# Nanobody design review: a Morganellaceae TonB family protein

Target, a TonB family protein from Morganellaceae: MKAEEQESEKSRSSAAPTTSSAKANNVTARTAASYESNSDAIADAKAVWQAEVTGHLNRYKKYPDDAQRRKRTGRPMVKFTVNQLGAVLDSELTRRSGTNSLDREARMVLERSQPLPKPPDVILTHGRITVELPIDFYLSQ

Starting nanobody (numbered sequentially, like the target): DVQLQESGGGLVQAGGSLRLSCAASGSISSFALVGWWRQAPGKEREFVARILDDGATTLADSVKGRFTISIDSAENTLALQMNRLKPEDTAVYYCFALSDRRYWGQGTQVTVSS

Co-folded model of the target and the binder:
Amino acid sequence: MKAEEQESEKSRSSAAPTTSSAKANNVTARTAASYESNSDAIADAKAVWQAEVTGHLNRYKKYPDDAQRRKRTGRPMVKFTVNQLGAVLDSELTRRSGTNSLDREARMVLERSQPLPKPPDVILTHGRITVELPIDFYLSQ
Amino acid sequence: DVQLQESGGGLVQAGGSLRLSCAASGSISSFALVGWWRQAPGKEREFVARILDDGATTLADSVKGRFTISIDSAENTLALQMNRLKPEDTAVYYCFALSDRRYWGQGTQVTVSS
């Protein structure tokens, strides 16, 4: 029962005479695995969506000039609610970076980047999802 | 203290065009971004288009190729040119501006009849 998520490499043996059975078996195996992994599949979908959001925010993030000039870095955390169309309905800074301009940008990037990638329906509750993510500000060496 | 006022909405036949305008009480160039959202009855508010303070524009996939967003600096207005309108474009259109907070206009109705 565990790891079965197994995906294996595959090449399944072509000697199996059940090519259509292999497809049926594959569907049956996914159905059985999905019984144990529905919550895993939802968690995977949430993680994929959060990664898409993080990449999206990184494209719109702007390093504040004063913070860059003063070589300030940090990882403020923002908690925000997104609807099924990717609109940001509410946001809150939940961890300060120690630098006001970085904190302000962490909230501003959520607004500037709307709409966010649409969350898949399976992770929504009443058409919404609330997440908390860091906004990373670091400088290259 | 910022006021946004939309105009230019109305009834139009499918395939037609409308131009929306949004007047701002402050300088439009002072915002981090300006744009348009829309909301049809019974649906969530939907992004349409925006211009960032560096001039970069983004349009929703559903309106790319049909809508154009622009700023008229002389009139201090934000415009949305809507061409090849479809019944699915029927909505209240809201002007939106962002500085340290969100500002919304009152909305203007666009109705596209088939």

Every binding outcome here is a prediction drawn from a modelled interface, and the structures too were computed rather than measured.

## 1. Position 50

Introduced into the starting template, R to V at position 50 produced a large loss in predicted binding. R50, in CDR2, had hydrogen-bonded to target Y60 and the backbone of R112 and Q114. The variant could not be placed reliably, probably because valine has neither the reach nor the donors for those bonds.

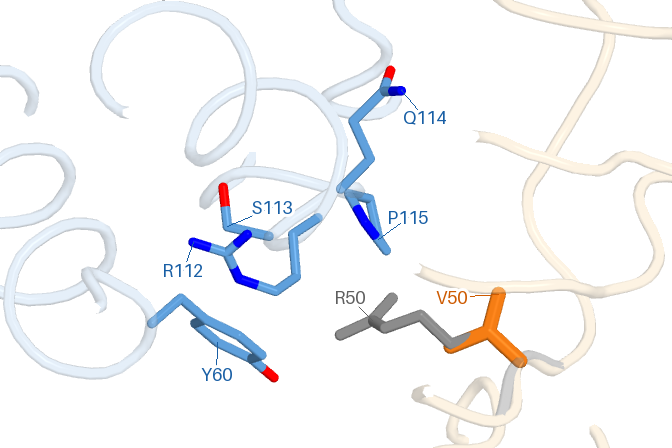
R to V at position 50 on the template's pose near target Y60, R112 and Q114, with the old side chain gray, the new orange and target residues blue. The close-ups each come from a single predicted structure, whose polar contacts are dashed; a bond that most other predictions lack is treated as absent in the text.

## 2. Positions 33, 53 and 102

The edits L to Y at position 33, D to N at 53 and R to Y at 102 were strongly unfavorable for predicted binding. In the template, L33 (CDR1) lay against target R112, D53 (CDR2) paired with K62, and R102 (CDR3) held E111 and the V88 backbone. No dependable pose emerged. Removing two salt bridges may explain this, but no edit was isolated.

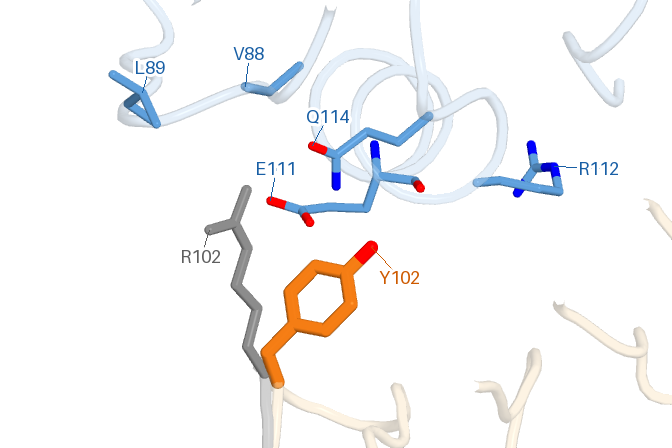
R to Y at position 102 on the template's pose near target V88 and E111.

## 3. Positions 50 and 99

Combining R to V at position 50 with S to I at 99 sharply weakened predicted affinity and left the pose uncertain. S99, in CDR3, had only grazed target M108. Valine at 50 had caused such a loss alone, so this variant said little about isoleucine.

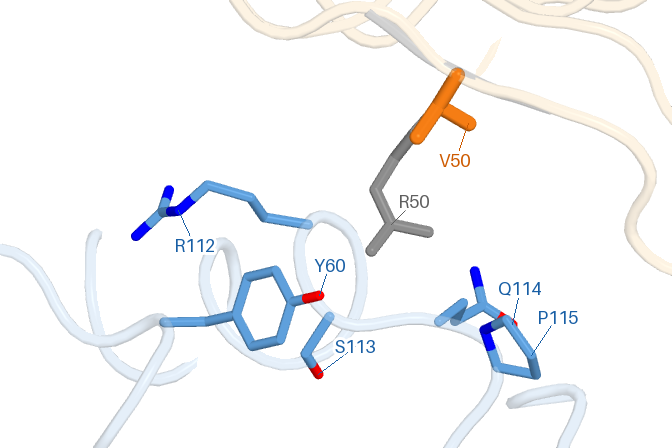
R to V at position 50 on the template's pose near target Y60, R112 and Q114.

## 4. Positions 53 and 98

What D to Y at position 53 and L to W at 98 did to predicted binding was improve it. In CDR3, L98 had covered target M108 and E111, and the broader indole also reached R107. Binder S99 and D100 gained backbone hydrogen bonds to target R104 and R107, respectively. These additions seemingly outweighed the K62 salt bridge that Y53 gave up. This variant became the template.

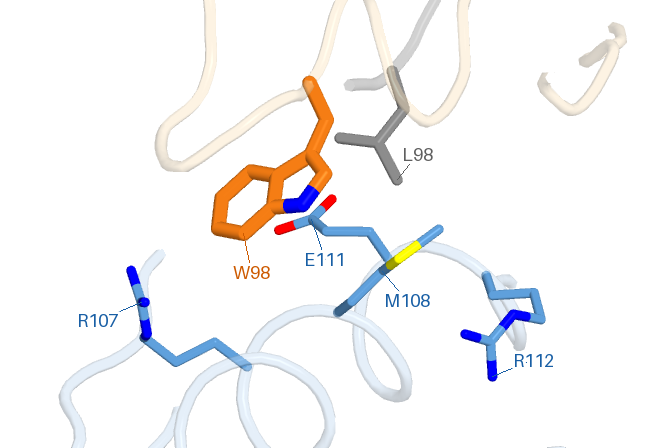
L to W at position 98 beside target R107, M108 and E111.

## 5. Positions 98, 99 and 102

Introduced together, W to L at position 98, S to I at 99 and R to K at 102 produced a steep loss in predicted binding. The edits disturbed three CDR3 footholds: W98 on the target's helix, S99 at R104, and R102 at E111 and the V88 and L89 backbone. With no trustworthy pose, their effects could not be separated.

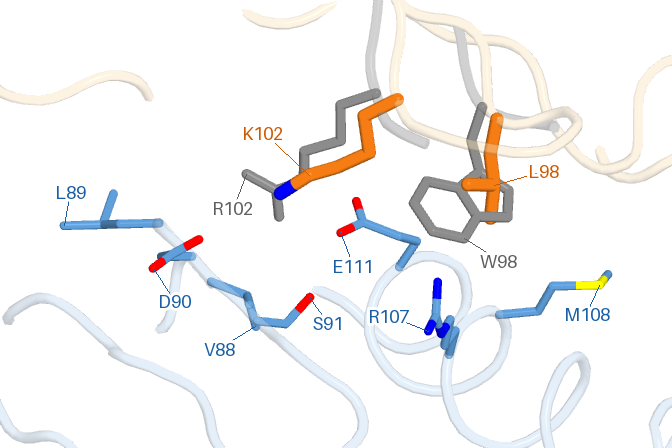
R to K at position 102 and W to L at 98 near target V88, L89, M108 and E111.

## 6. Positions 99 and 102

The pair S to I at position 99 and R to K at 102 was highly unfavorable for predicted binding. Keeping W98 did not preserve a credible pose. Lysine offers fewer hydrogen-bond donors than arginine, and branched isoleucine might have shifted the backbone that met target R104.

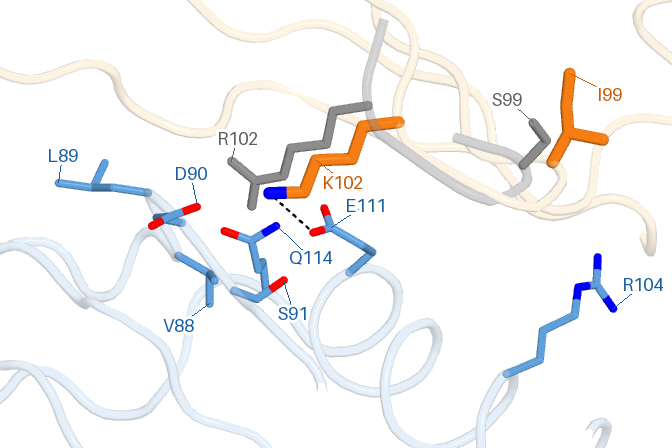
R to K at position 102 and S to I at 99 near target V88, R104 and E111.

## 7. Positions 54, 96 and 102

Changing D to P at position 54, F to L at 96 and R to H at 102 greatly weakened predicted affinity, and the placement became doubtful. D54 (CDR2) and F96 (CDR3) had only brushed target K62 and E111, respectively. Short, mostly neutral histidine was a plausible cause, being ill suited to R102's salt bridge, though proline could also have distorted CDR2.

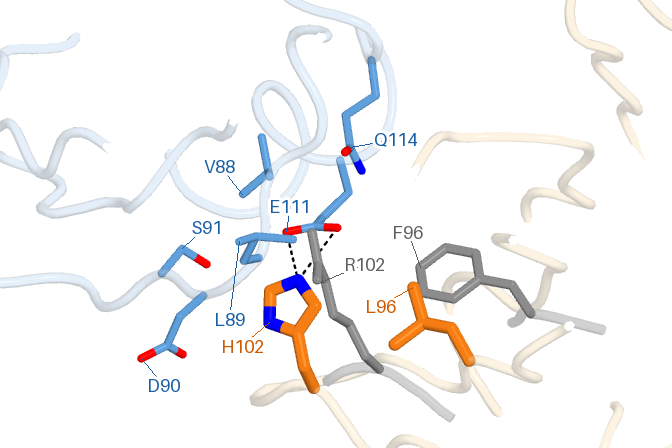
R to H at position 102 and F to L at 96 near target V88, L89 and E111.

## 8. Positions 32, 98 and 102

The variant with A to Y at position 32, W to A at 98 and R to L at 102 reduced predicted binding severely. It added bulk where A32 (CDR1) met target M108, removed the ring covering the helix, and took away the charge facing E111. Any of these could explain why it found no convincing pose.

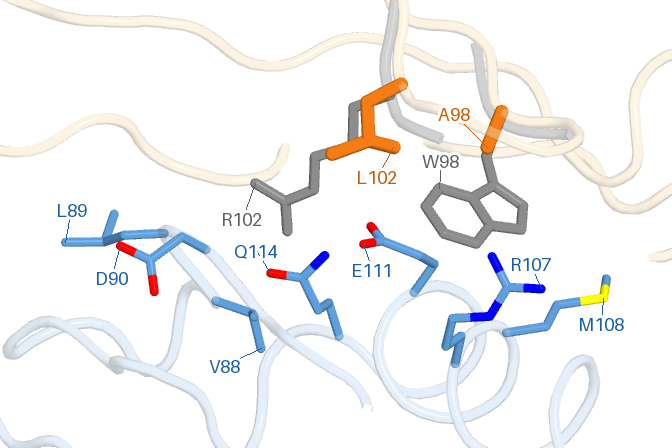
R to L at position 102 and W to A at 98 on the template's pose near target V88, M108 and E111.

## 9. Positions 52, 98 and 100

Placed in the template, L to E at position 52, W to R at 98 and D to W at 100 produced a large predicted loss in binding. L52 (CDR2) had rested against target R112, while W98 and D100 engaged R107. The pose was unresolved. Arginine at 98 may have been repelled by target R104 and R107, especially with the acid at 100 gone.

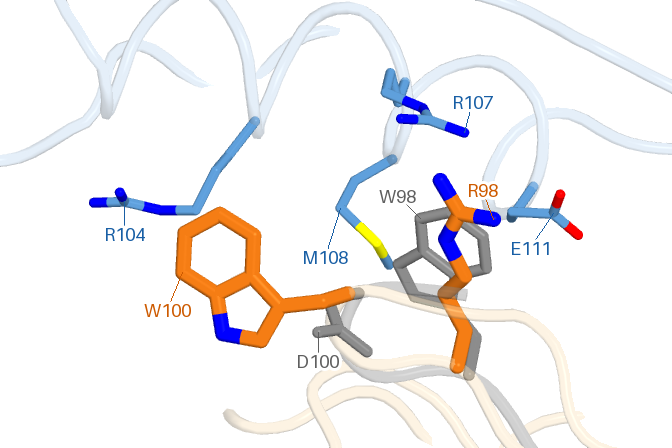
W to R at position 98 and D to W at 100 near target R104, R107 and M108.

## 10. Positions 50, 100 and 102

The set R to A at position 50, D to S at 100 and R to K at 102 was very unfavorable for predicted binding and gave no reliable complex. Both binder arginines had hydrogen-bonded to target backbone, so replacing them probably mattered more than editing D100, whose bond to target R107 was a backbone one.

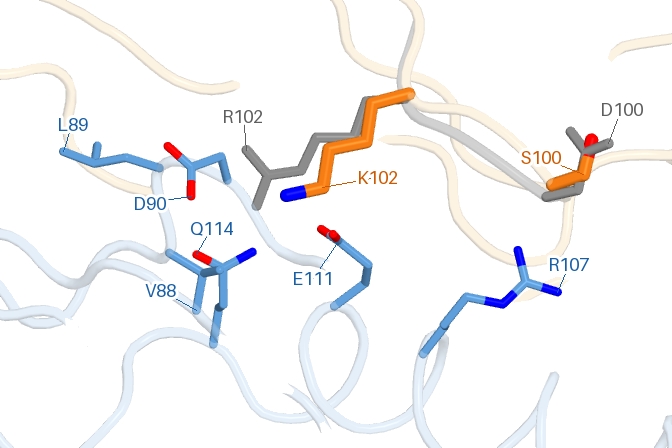
R to K at position 102 and D to S at 100 on the template's pose near target V88, R107 and E111.

## 11. Position 98

Reverting W to L at position 98 weakened predicted affinity drastically. Without the indole across target R107, M108 and E111, no firm pose remained. The variant differed from the start only by Y53, which pointed to tryptophan as the source of variant 4's gain and to tyrosine at 53 as a burden.

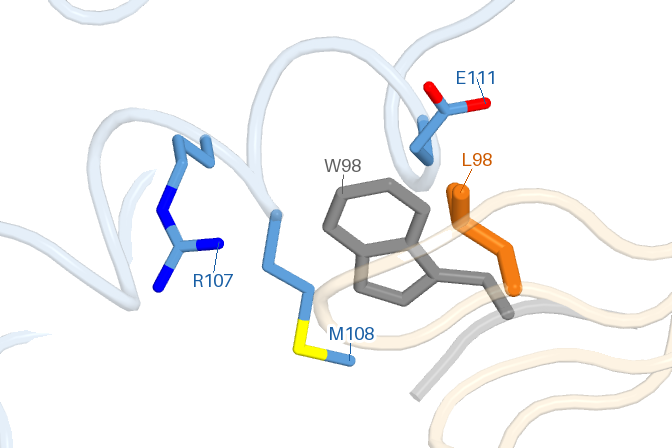
W to L at position 98 on the template's pose near target R107, M108 and E111.

## 12. Position 53

What Y to D at position 53 did to predicted binding was improve it greatly. Neither residue touched the target consistently, and framework E44 lost its contact with target L85, so the contacts did not explain the gain. Longer-range attraction to target K62 was one possibility. This variant, the start plus W98, became the template.

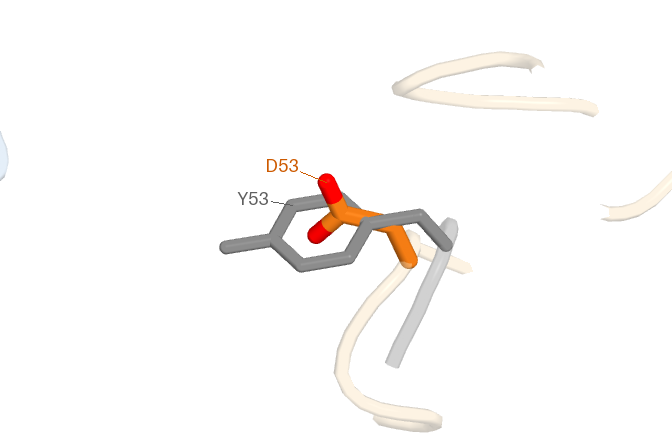
Y to D at position 53, with no target residue close enough to draw.

## 13. Positions 33 and 52

Introduced into the template, L to Y at position 33 and L to N at 52 produced a heavy loss in predicted binding. Y33 kept leucine's contacts with target E111 and R112 and added a hydrogen bond to the E111 backbone, while N52 largely withdrew from R112. Framework E46 met target L85, but binder W98, S99 and D100 all lost R104. The larger ring may have displaced CDR3, though the edits were not tested separately.

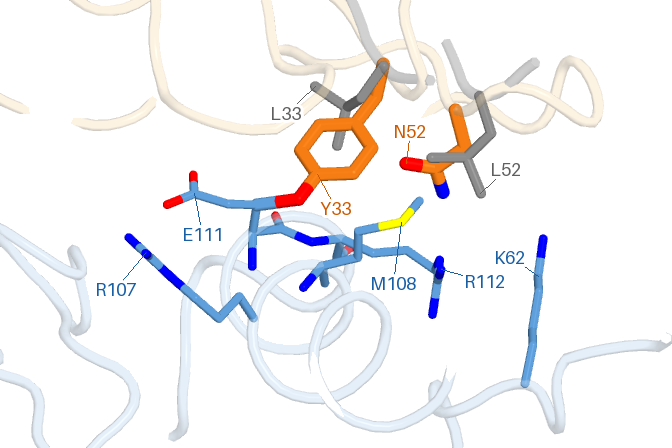
L to Y at position 33 and L to N at 52 near target E111 and R112.

## 14. Position 102

On its own, R to K at position 102 was unfavorable for predicted binding. Lysine kept the salt bridge to target E111 and the bond to the V88 backbone. Elsewhere, binder W98 lost target R104 and binder E44 gained Q84. Charge alone appeared insufficient, perhaps because arginine's flat guanidinium holds both partners in better geometry.

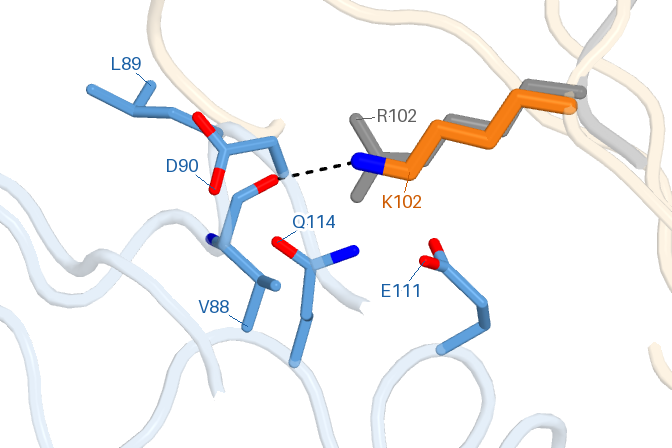
R to K at position 102 beside target V88, L89 and E111.

## 15. Positions 52, 98 and 99

Changing L to D at position 52, W to Y at 98 and S to M at 99 improved predicted affinity. D52 traded contact with target R112 for a salt bridge to K62, which D53 joined, and binder L33 reached M108. Y98 kept target M108 and E111 but released R104 and R107. M99 made no lasting contact, and D100 lost its R104 salt bridge. The acids around K62 plausibly offset these losses, although no single edit could be credited. This variant became the template.

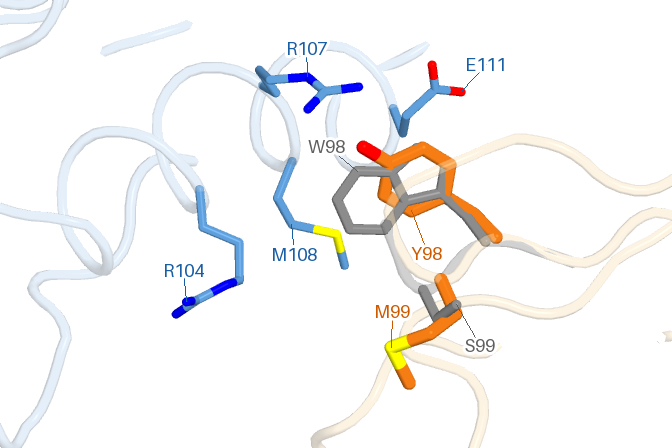
W to Y at position 98 and S to M at 99 near target R104, R107, M108 and E111.

## 16. Position 96

The variant with F to H at position 96 did essentially nothing to predicted binding. Both rings only skimmed target E111, which probably left little to gain or lose. The template kept F96.

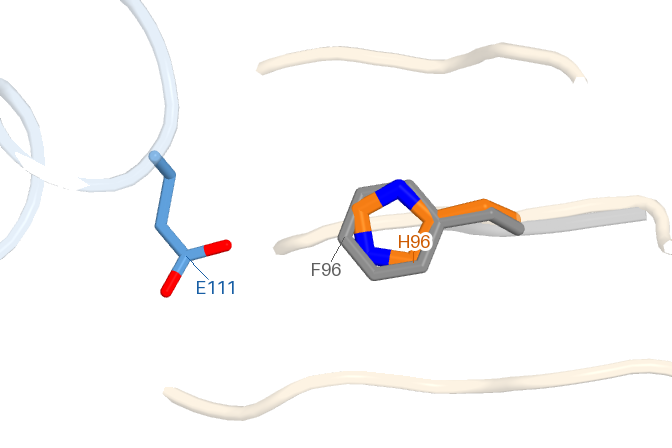
F to H at position 96 beside target E111.

## What the target wants

Variant 15 was the best design: DVQLQESGGGLVQAGGSLRLSCAASGSISSFALVGWWRQAPGKEREFVARIDDDGATTLADSVKGRFTISIDSAENTLALQMNRLKPEDTAVYYCFAYMDRRYWGQGTQVTVSS

It carried L to D at position 52, L to Y at 98 and S to M at 99. Its modelled interface was confident, and its predicted binding was far better than the start's.

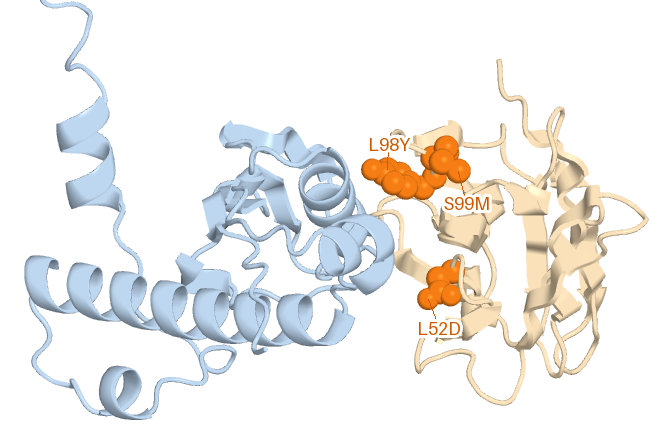
The final complex, with the target pale blue, the binder pale orange and side chains that differ from the start as orange spheres.

The predictions favor arginine at binder position 50, bonding to the target's R112 and Q114 backbone, and at 102, bridging E111 and the V88 backbone. They favor an aromatic ring at 98 over the helical M108 and E111, and aspartates at 52, 53 and 54 around K62 on a target loop. Compact nonpolar A32 and L33 sat against the helix, while framework W37 covered target A87 and Q114 and F47 covered P115, though those two framework residues were never edited.

The predictions argue against valine at 50, tyrosine at 53 and even lysine at 102. Tyrosine at 32 or 33 and isoleucine at 99 are suspect, but appeared only alongside other edits.